# Designing a minibinder against 2-amino-4-hydroxy-6-hydroxymethyldihydropteridine diphosphokinase

The target is 2-amino-4-hydroxy-6-hydroxymethyldihydropteridine diphosphokinase from Lactobacillaceae.

Target sequence: MTQNKVSRAYLSIGANMGNPREQLEAAMNLLRQAAGIIEVRVSSFYASEPVGGVVQDDFLNQGVLVITTLTPVELLHTLQAIEQQLHRERLIHWGPRTIDLDIVDIPGFISDTAELKVPHPEMANRRFVLVPLLEVSADDTEFHAKVTKLLEQTTDQNWVKKEA

Starting minibinder: QSEEEDLEEYEEHLRTVSDAELLRKYRDARKALRKSERARKILATGFEPAAPFLGSAEQVERDYQLSRRMFLRAKAELERRRQ

Predicted structure:
Amino acid sequence: MTQNKVSRAYLSIGANMGNPREQLEAAMNLLRQAAGIIEVRVSSFYASEPVGGVVQDDFLNQGVLVITTLTPVELLHTLQAIEQQLHRERLIHWGPRTIDLDIVDIPGFISDTAELKVPHPEMANRRFVLVPLLEVSADDTEFHAKVTKLLEQTTDQNWVKKEA
Amino acid sequence: QSEEEDLEEYEEHLRTVSDAELLRKYRDARKALRKSERARKILATGFEPAAPFLGSAEQVERDYQLSRRMFLRAKAELERRRQ
């Protein structure tokens, strides 16, 4: 297995409760400043069907393309550190609010360790992950086709809607 | 206001929320605890690019302990309602 010096990584990011747009924007600003990050492209914001339909929170997701010199584990740890900083800033006041910055796929790389599974085994079946990834992968013919096929094959029927 | 006062307010709030909202707060608290555990592990590796986001060792440990306390309170209320 050979790691490239510069690679493409596709993420799914999500936030709920409070100011999810601000949370996602803050996360991407921090990521753009991180060592080893060359470029960050984000999709539009997408809303998705609330689980259970009981609480009306804003669930927002974005797909992200990262161009990076970081190894997959280094990227994972950078994302986890950013999550922790943002979590710390909103800890307490009626409970913690978290942001999720997940690696979905790194074309040309496969991992099945306890720490890092790439492609992500569970997220590749979710519409709230796949729909935003279609947007950011438009210039990556092979990956875009992979996402299209996954969307055709998924049993997930939850709605996903692009936001303004 | 002190951390203990904040935790007391959180615990009281947990008593007022619906079962569905409590379950969601429990899941969020569990997720926050897991993330704080991962942050402690990252700090231990010495991975320098993460350092600007993690802060000091004391801050990372404080984050972990507070997340643990909040998780335990959400878990306790969930268990109390099941009795």

All structures here are modelled, and every effect on binding is a prediction drawn from them.

## p.Ile42Ala + p.Phe53Leu

What happens when two hydrophobic binder residues shrink? Predicted affinity decreases sharply. In helix 2, Ile42 rests on the target's His77 and Gln80, while alanine finds no lasting contact. In helix 3, Phe53 nestles among target residues Leu30, Ala34, Ala81, Ile82 and Gln85; leucine keeps only Ala81. Either loss of packing could be responsible. The starting design remains the incumbent.

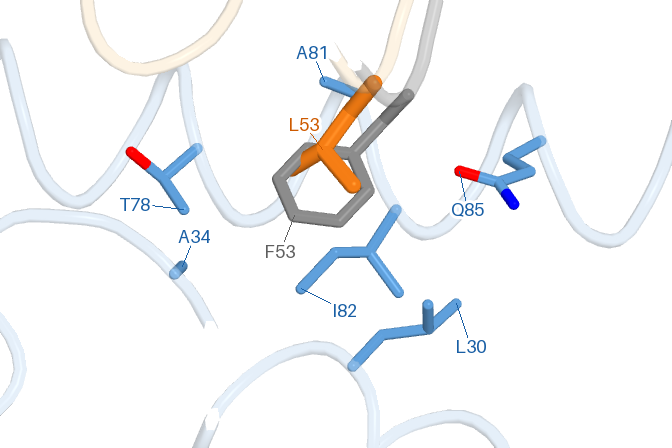
The p.Phe53Leu substitution (old side chain gray, new orange) near target Leu30, Ala81 and Ile82 (blue). Throughout, dashed lines are the polar contacts of just the one model drawn; the discussion ignores those that don't recur across predictions.

## p.Tyr10Phe + p.Ile42Leu

How about removing a hydroxyl and moving a branch? Computed binding goes up, and both substitutions carry forward. In helix 1, Phe10 retains tyrosine's packing on target Trp94 and Gly95. Leu42 keeps target His77 and trades Gln80 for Ala81, a plausible partner for a nonpolar side chain. Nearby, binder Arg38 picks up Gln80 and a salt bridge to Glu83. Neither substitution can be credited alone.

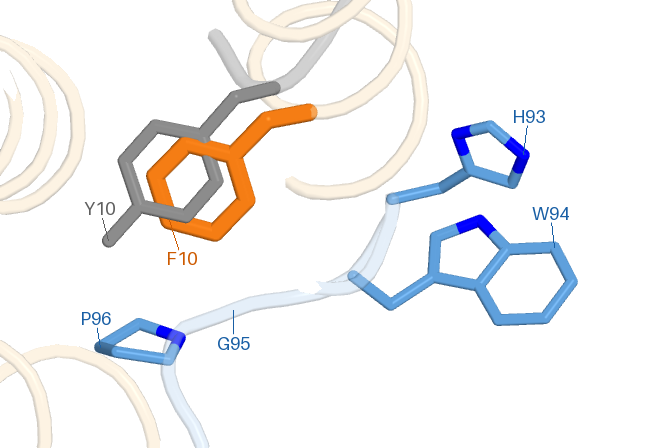
The p.Tyr10Phe substitution beside target Trp94 and Gly95.

## p.Leu42Ile + p.Phe53Trp

Does isoleucine at 42 go with a bigger ring at 53? The modelled interaction gets much weaker. Ile42 returns to target Gln80 and gives up Ala81. Trp53 touches the same residues as phenylalanine, and its backbone hydrogen-bonds to target Arg88. The indole may fit awkwardly, but the contacts do not explain so large a drop.

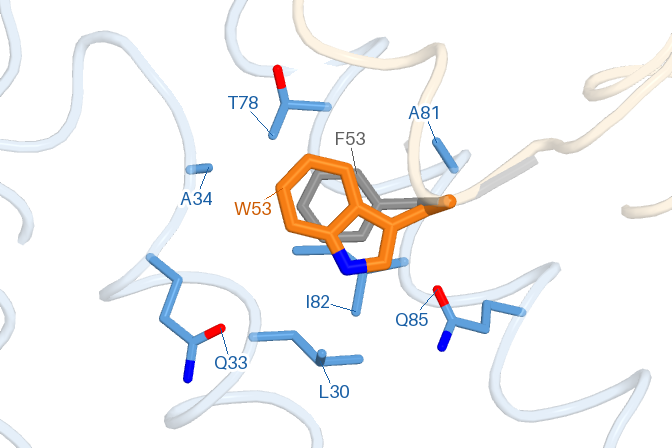
The p.Phe53Trp substitution among target Leu30, Ala34, Ala81, Ile82 and Gln85.

## p.Lys31Ile + p.Pro49Arg

What if one positive charge leaves helix 2 and another enters helix 3? Predicted affinity holds about steady, and the incumbent stays. Ile31 keeps lysine's contact with target Thr98 but cannot pair with Asp100. Arg49, replacing a proline that only grazes the target, reaches its Leu70 and forms a salt bridge with Glu74. The changes may offset each other, or both may matter little.

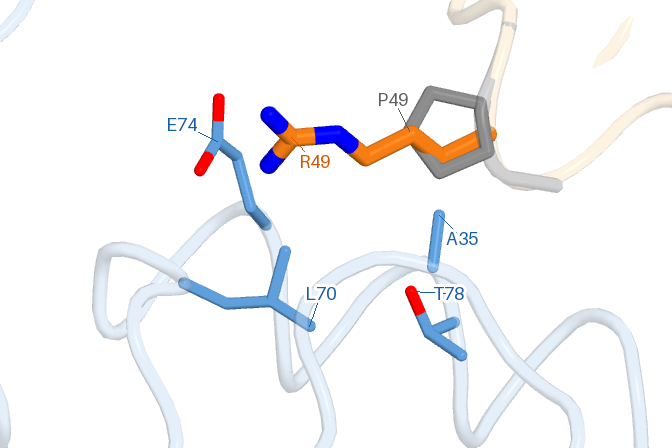
The p.Pro49Arg substitution near target Leu70 and Glu74.

## p.Ser67Tyr + p.Met70Val

How does helix 4 take one larger and one smaller residue? The pair is predicted to impair binding. Ser67 hardly reaches target His87, whereas tyrosine hydrogen-bonds to its backbone and lies against both His87 and Leu91. Val70 keeps methionine's contact with target Pro96 but loses Gly95. Valine may be too short, or tyrosine's new contacts may come with strain.

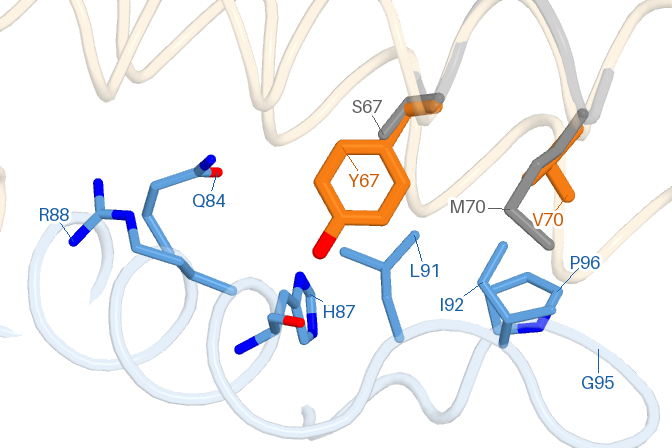
The p.Ser67Tyr + p.Met70Val substitutions near target His87, Leu91, Gly95 and Pro96.

## p.Arg24Gln + p.Ser36Met

What do glutamine and methionine bring to helix 2? Computed binding goes down steeply. Gln24 touches target Val54 just as arginine does. Met36 extends over target Gln84 and His87, where serine only brushes Gln84, and binder Arg38 loses Gln80. The added bulk may unsettle the helix, though the contacts offer no clear cause.

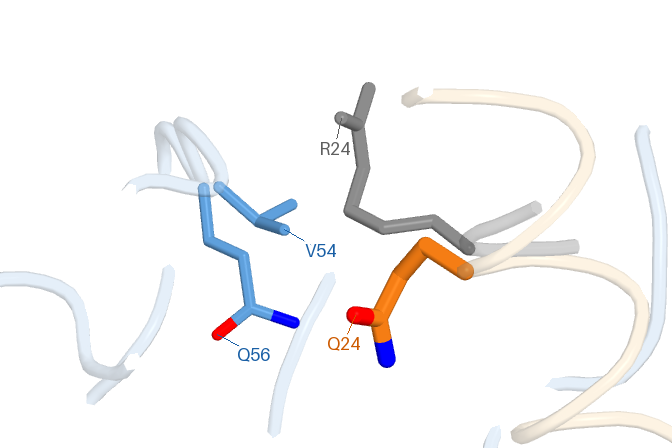
The p.Arg24Gln substitution near target Val54 and Gln56.

## p.Lys31Ile + p.Phe53Leu

How do these previously tried substitutions behave together? The modelled interaction is essentially unchanged, so neither is kept. Ile31 loses the salt bridge to target Asp100 and only skims Thr98. Leu53 covers less than phenylalanine but holds target Ala81 and Ile82. Since leucine is tolerated here, Ala42 becomes the likelier culprit in the first variant, although the backgrounds differ.

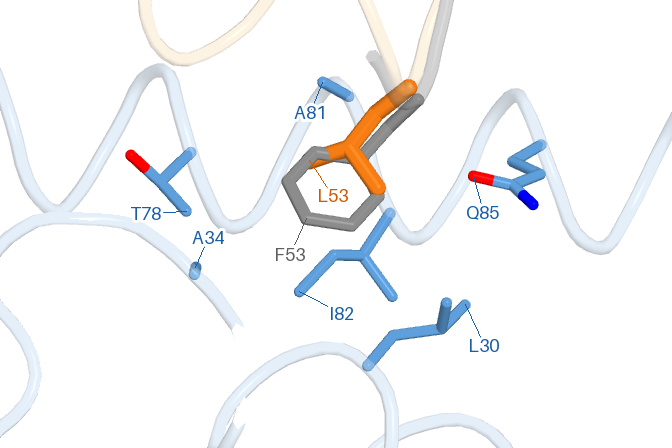
The p.Phe53Leu substitution near target Ala81 and Ile82.

## p.Lys35Pro + p.Asp63Tyr

Can proline and tyrosine replace two charged residues? Predicted affinity decreases drastically, and the model cannot place the binder reliably. In the incumbent, Lys35 of helix 2 pairs with target Glu83 and Asp100 and hydrogen-bonds to the Ile99 backbone. Asp63 of helix 4 pairs with target Arg88 and hydrogen-bonds to Gln84. Both charges disappear, and proline probably distorts its helix too.

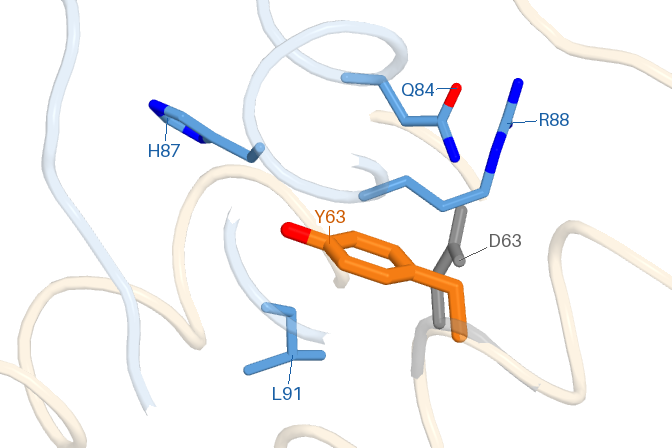
The p.Asp63Tyr substitution near target Gln84 and Arg88.

## p.Asp28Glu + p.Ala50His

What comes of lengthening two residues that scarcely meet the target? The modelled interaction gets weaker. In helix 2, Glu28 hydrogen-bonds to target Asn16 and Thr98 and touches Met17. In helix 3, His50 reaches target Leu70, but binder Leu42 loses Ala81. That loss, or the cost of shedding water from polar groups, may outweigh the additions.

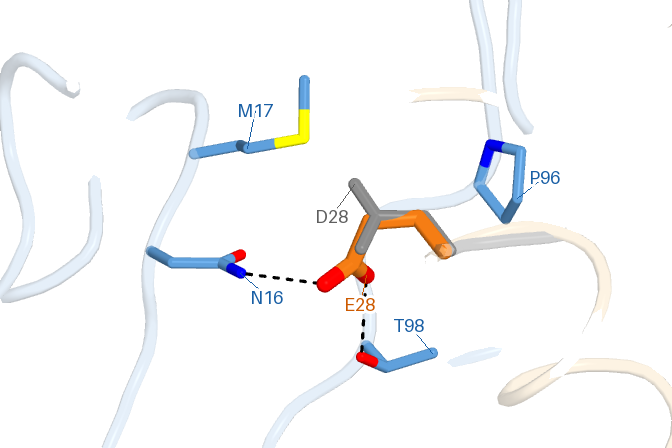
The p.Asp28Glu substitution near target Asn16, Met17 and Thr98.

## p.Lys31Ile + p.Leu42Tyr

Does tyrosine at 42 suit isoleucine at 31? This variant is predicted to impair binding severely, and no trustworthy binding arrangement emerges. Ile31 has appeared in two neutral variants despite losing the salt bridge to target Asp100, so suspicion falls on Tyr42. Its ring may be too bulky for leucine's spot against target His77 and Ala81.

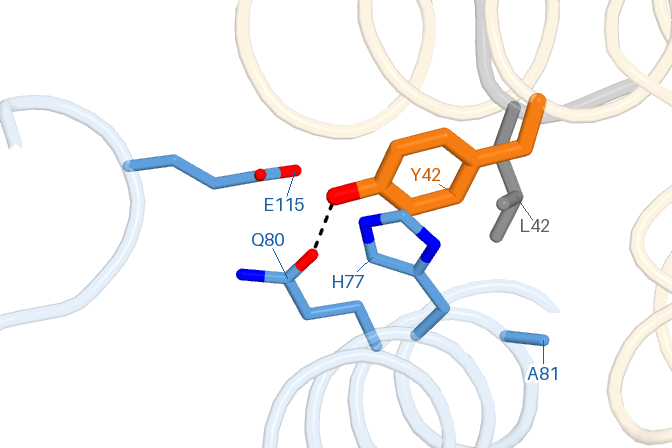
The p.Leu42Tyr substitution near target His77, Gln80 and Ala81.

## p.Phe10Ile + p.Gln59Glu

What if helix 1 loses a ring and helix 4 gains an acid? Computed binding goes down. Phe10 lies against target Trp94 and Gly95, but isoleucine makes no stable contact. Glu59, like glutamine, stays at the fringe of target Arg88 without forming a salt bridge. The missing aromatic surface seems the likelier cause.

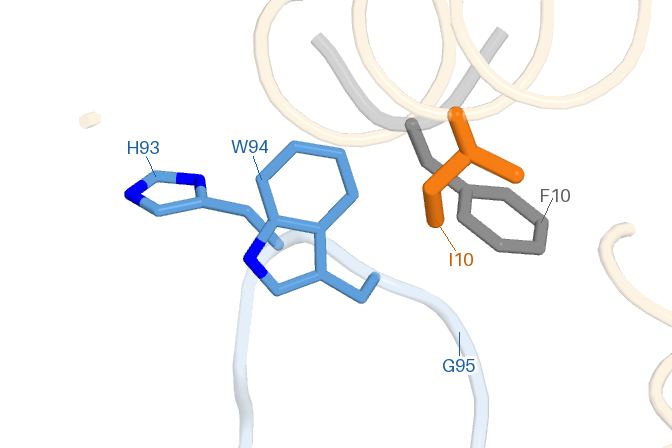
The p.Phe10Ile substitution near target Trp94 and Gly95.

## p.Phe47Tyr + p.Asp63Lys

What follows from an added hydroxyl and a reversed charge? Predicted affinity decreases. Tyr47, in a binder loop, preserves phenylalanine's packing on target Glu74 and His77. Lys63 hydrogen-bonds to the target backbone at Gln84 and His87, but aspartate's salt bridge to Arg88 is gone, as is the backbone hydrogen bond from binder Leu54 to that arginine. A positive charge is probably a poor neighbour for Arg88.

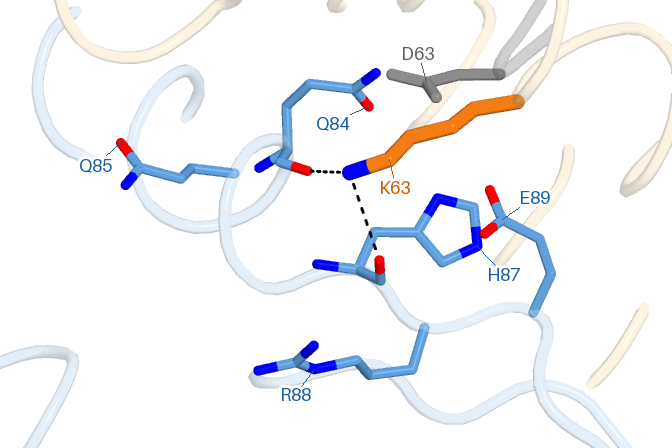
The p.Asp63Lys substitution near target Gln84, His87 and Arg88.

## p.Ser36Ile + p.Pro52Lys

How do isoleucine in helix 2 and lysine in helix 3 fare? The modelled interaction gets far weaker. Ile36 presses on target Gln84, Lys52 trades proline's glancing contact with Gln85 for one with Gln33, and binder Leu42 loses target Ala81. Both larger residues tried at 36 accompany steep drops, suggesting limited room, though neither is tested alone.

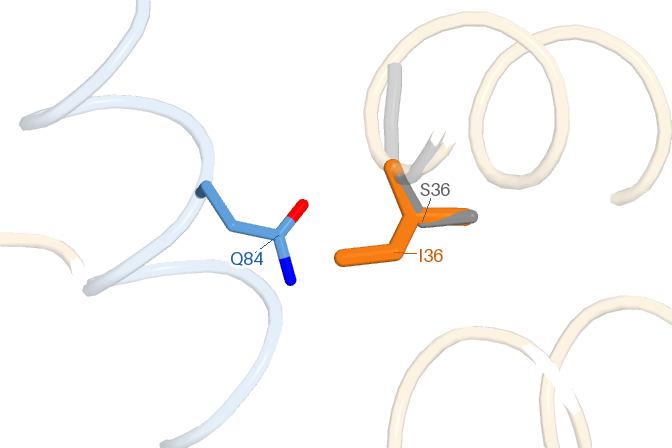
The p.Ser36Ile substitution beside target Gln84.

## p.Asp6Glu + p.Met70Ile

What about a longer acid in helix 1 and a branched residue in helix 4? The pair is predicted to improve binding and carries forward into a new incumbent. Glu6 reaches target Ile92, which Asp6 does not reliably touch. Ile70 keeps target Pro96 and exchanges Gly95 for Ile92, and binder Phe10 joins them there. Closer packing around this hydrophobic loop residue plausibly explains the pair's gain.

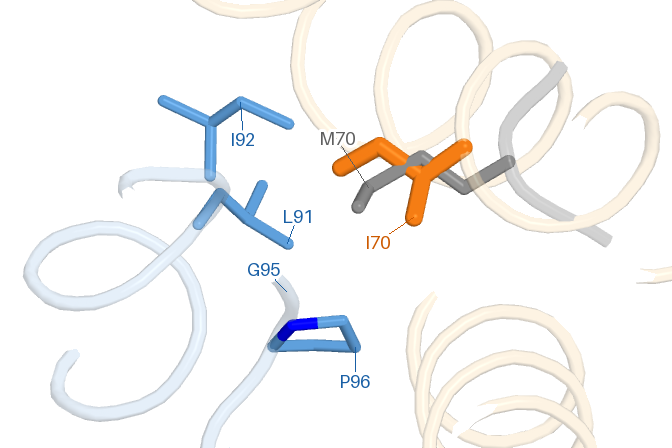
The p.Met70Ile substitution near target Ile92 and Pro96.

## p.Arg24Val + p.Phe47Trp

Does valine at 24 pair well with tryptophan at 47? Computed binding barely moves, and the incumbent stays. Val24 touches target Val54 in place of arginine's contact with Gln56. Trp47 sits on target Glu74 and His77 as phenylalanine does, so the bigger ring finds no new partner.

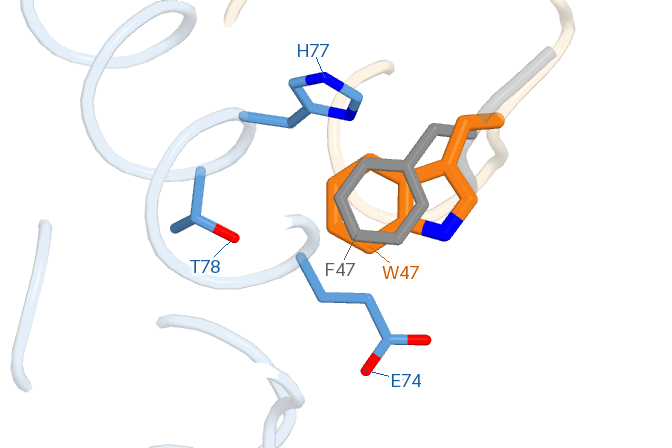
The p.Phe47Trp substitution beside target Glu74 and His77.

## The resulting design

The best design carries p.Asp6Glu + p.Tyr10Phe + p.Ile42Leu + p.Met70Ile. Its predicted affinity is far higher than the starting design's, and its interface is modelled with confidence.

Final sequence: QSEEEELEEFEEHLRTVSDAELLRKYRDARKALRKSERARKLLATGFEPAAPFLGSAEQVERDYQLSRRIFLRAKAELERRRQ

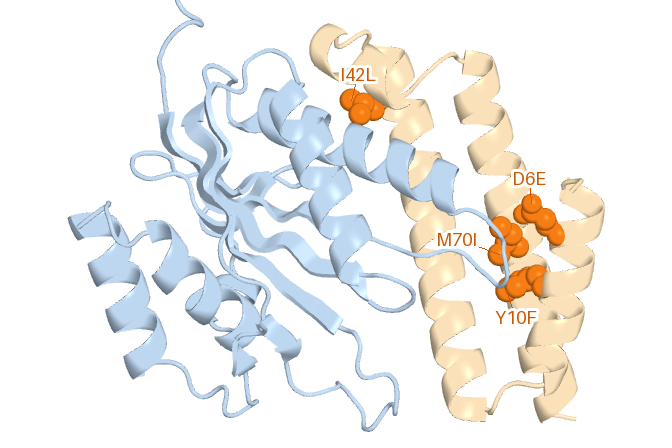
The final complex, with the target pale blue, the binder pale orange and side chains that differ from the start as orange spheres.

## What this target wants from a binder

The predictions favor close packing on the target loop from Ile92 to Pro96, supplied by an aromatic residue at binder position 10, isoleucine at 70 and glutamate's longer chain at 6. Against the target helix bearing His77 and Ala81, they favor leucine at 42. Phenylalanine suits 47 and 53, although tryptophan at 47 and leucine at 53 appear tolerable.

They also favor keeping complementary charges: binder Lys35 facing target Glu83 and Asp100, Arg38 facing Glu83, and Asp63 facing Arg88. The salt bridge from binder Lys31 looks more dispensable.

Because substitutions come in pairs, the warnings are inferences. The models argue against alanine or tyrosine at 42, tryptophan at 53, bulk at 36, proline at 35, and losing the ring at 10 or the acid at 63. Extra contacts alone do not reliably raise predicted affinity.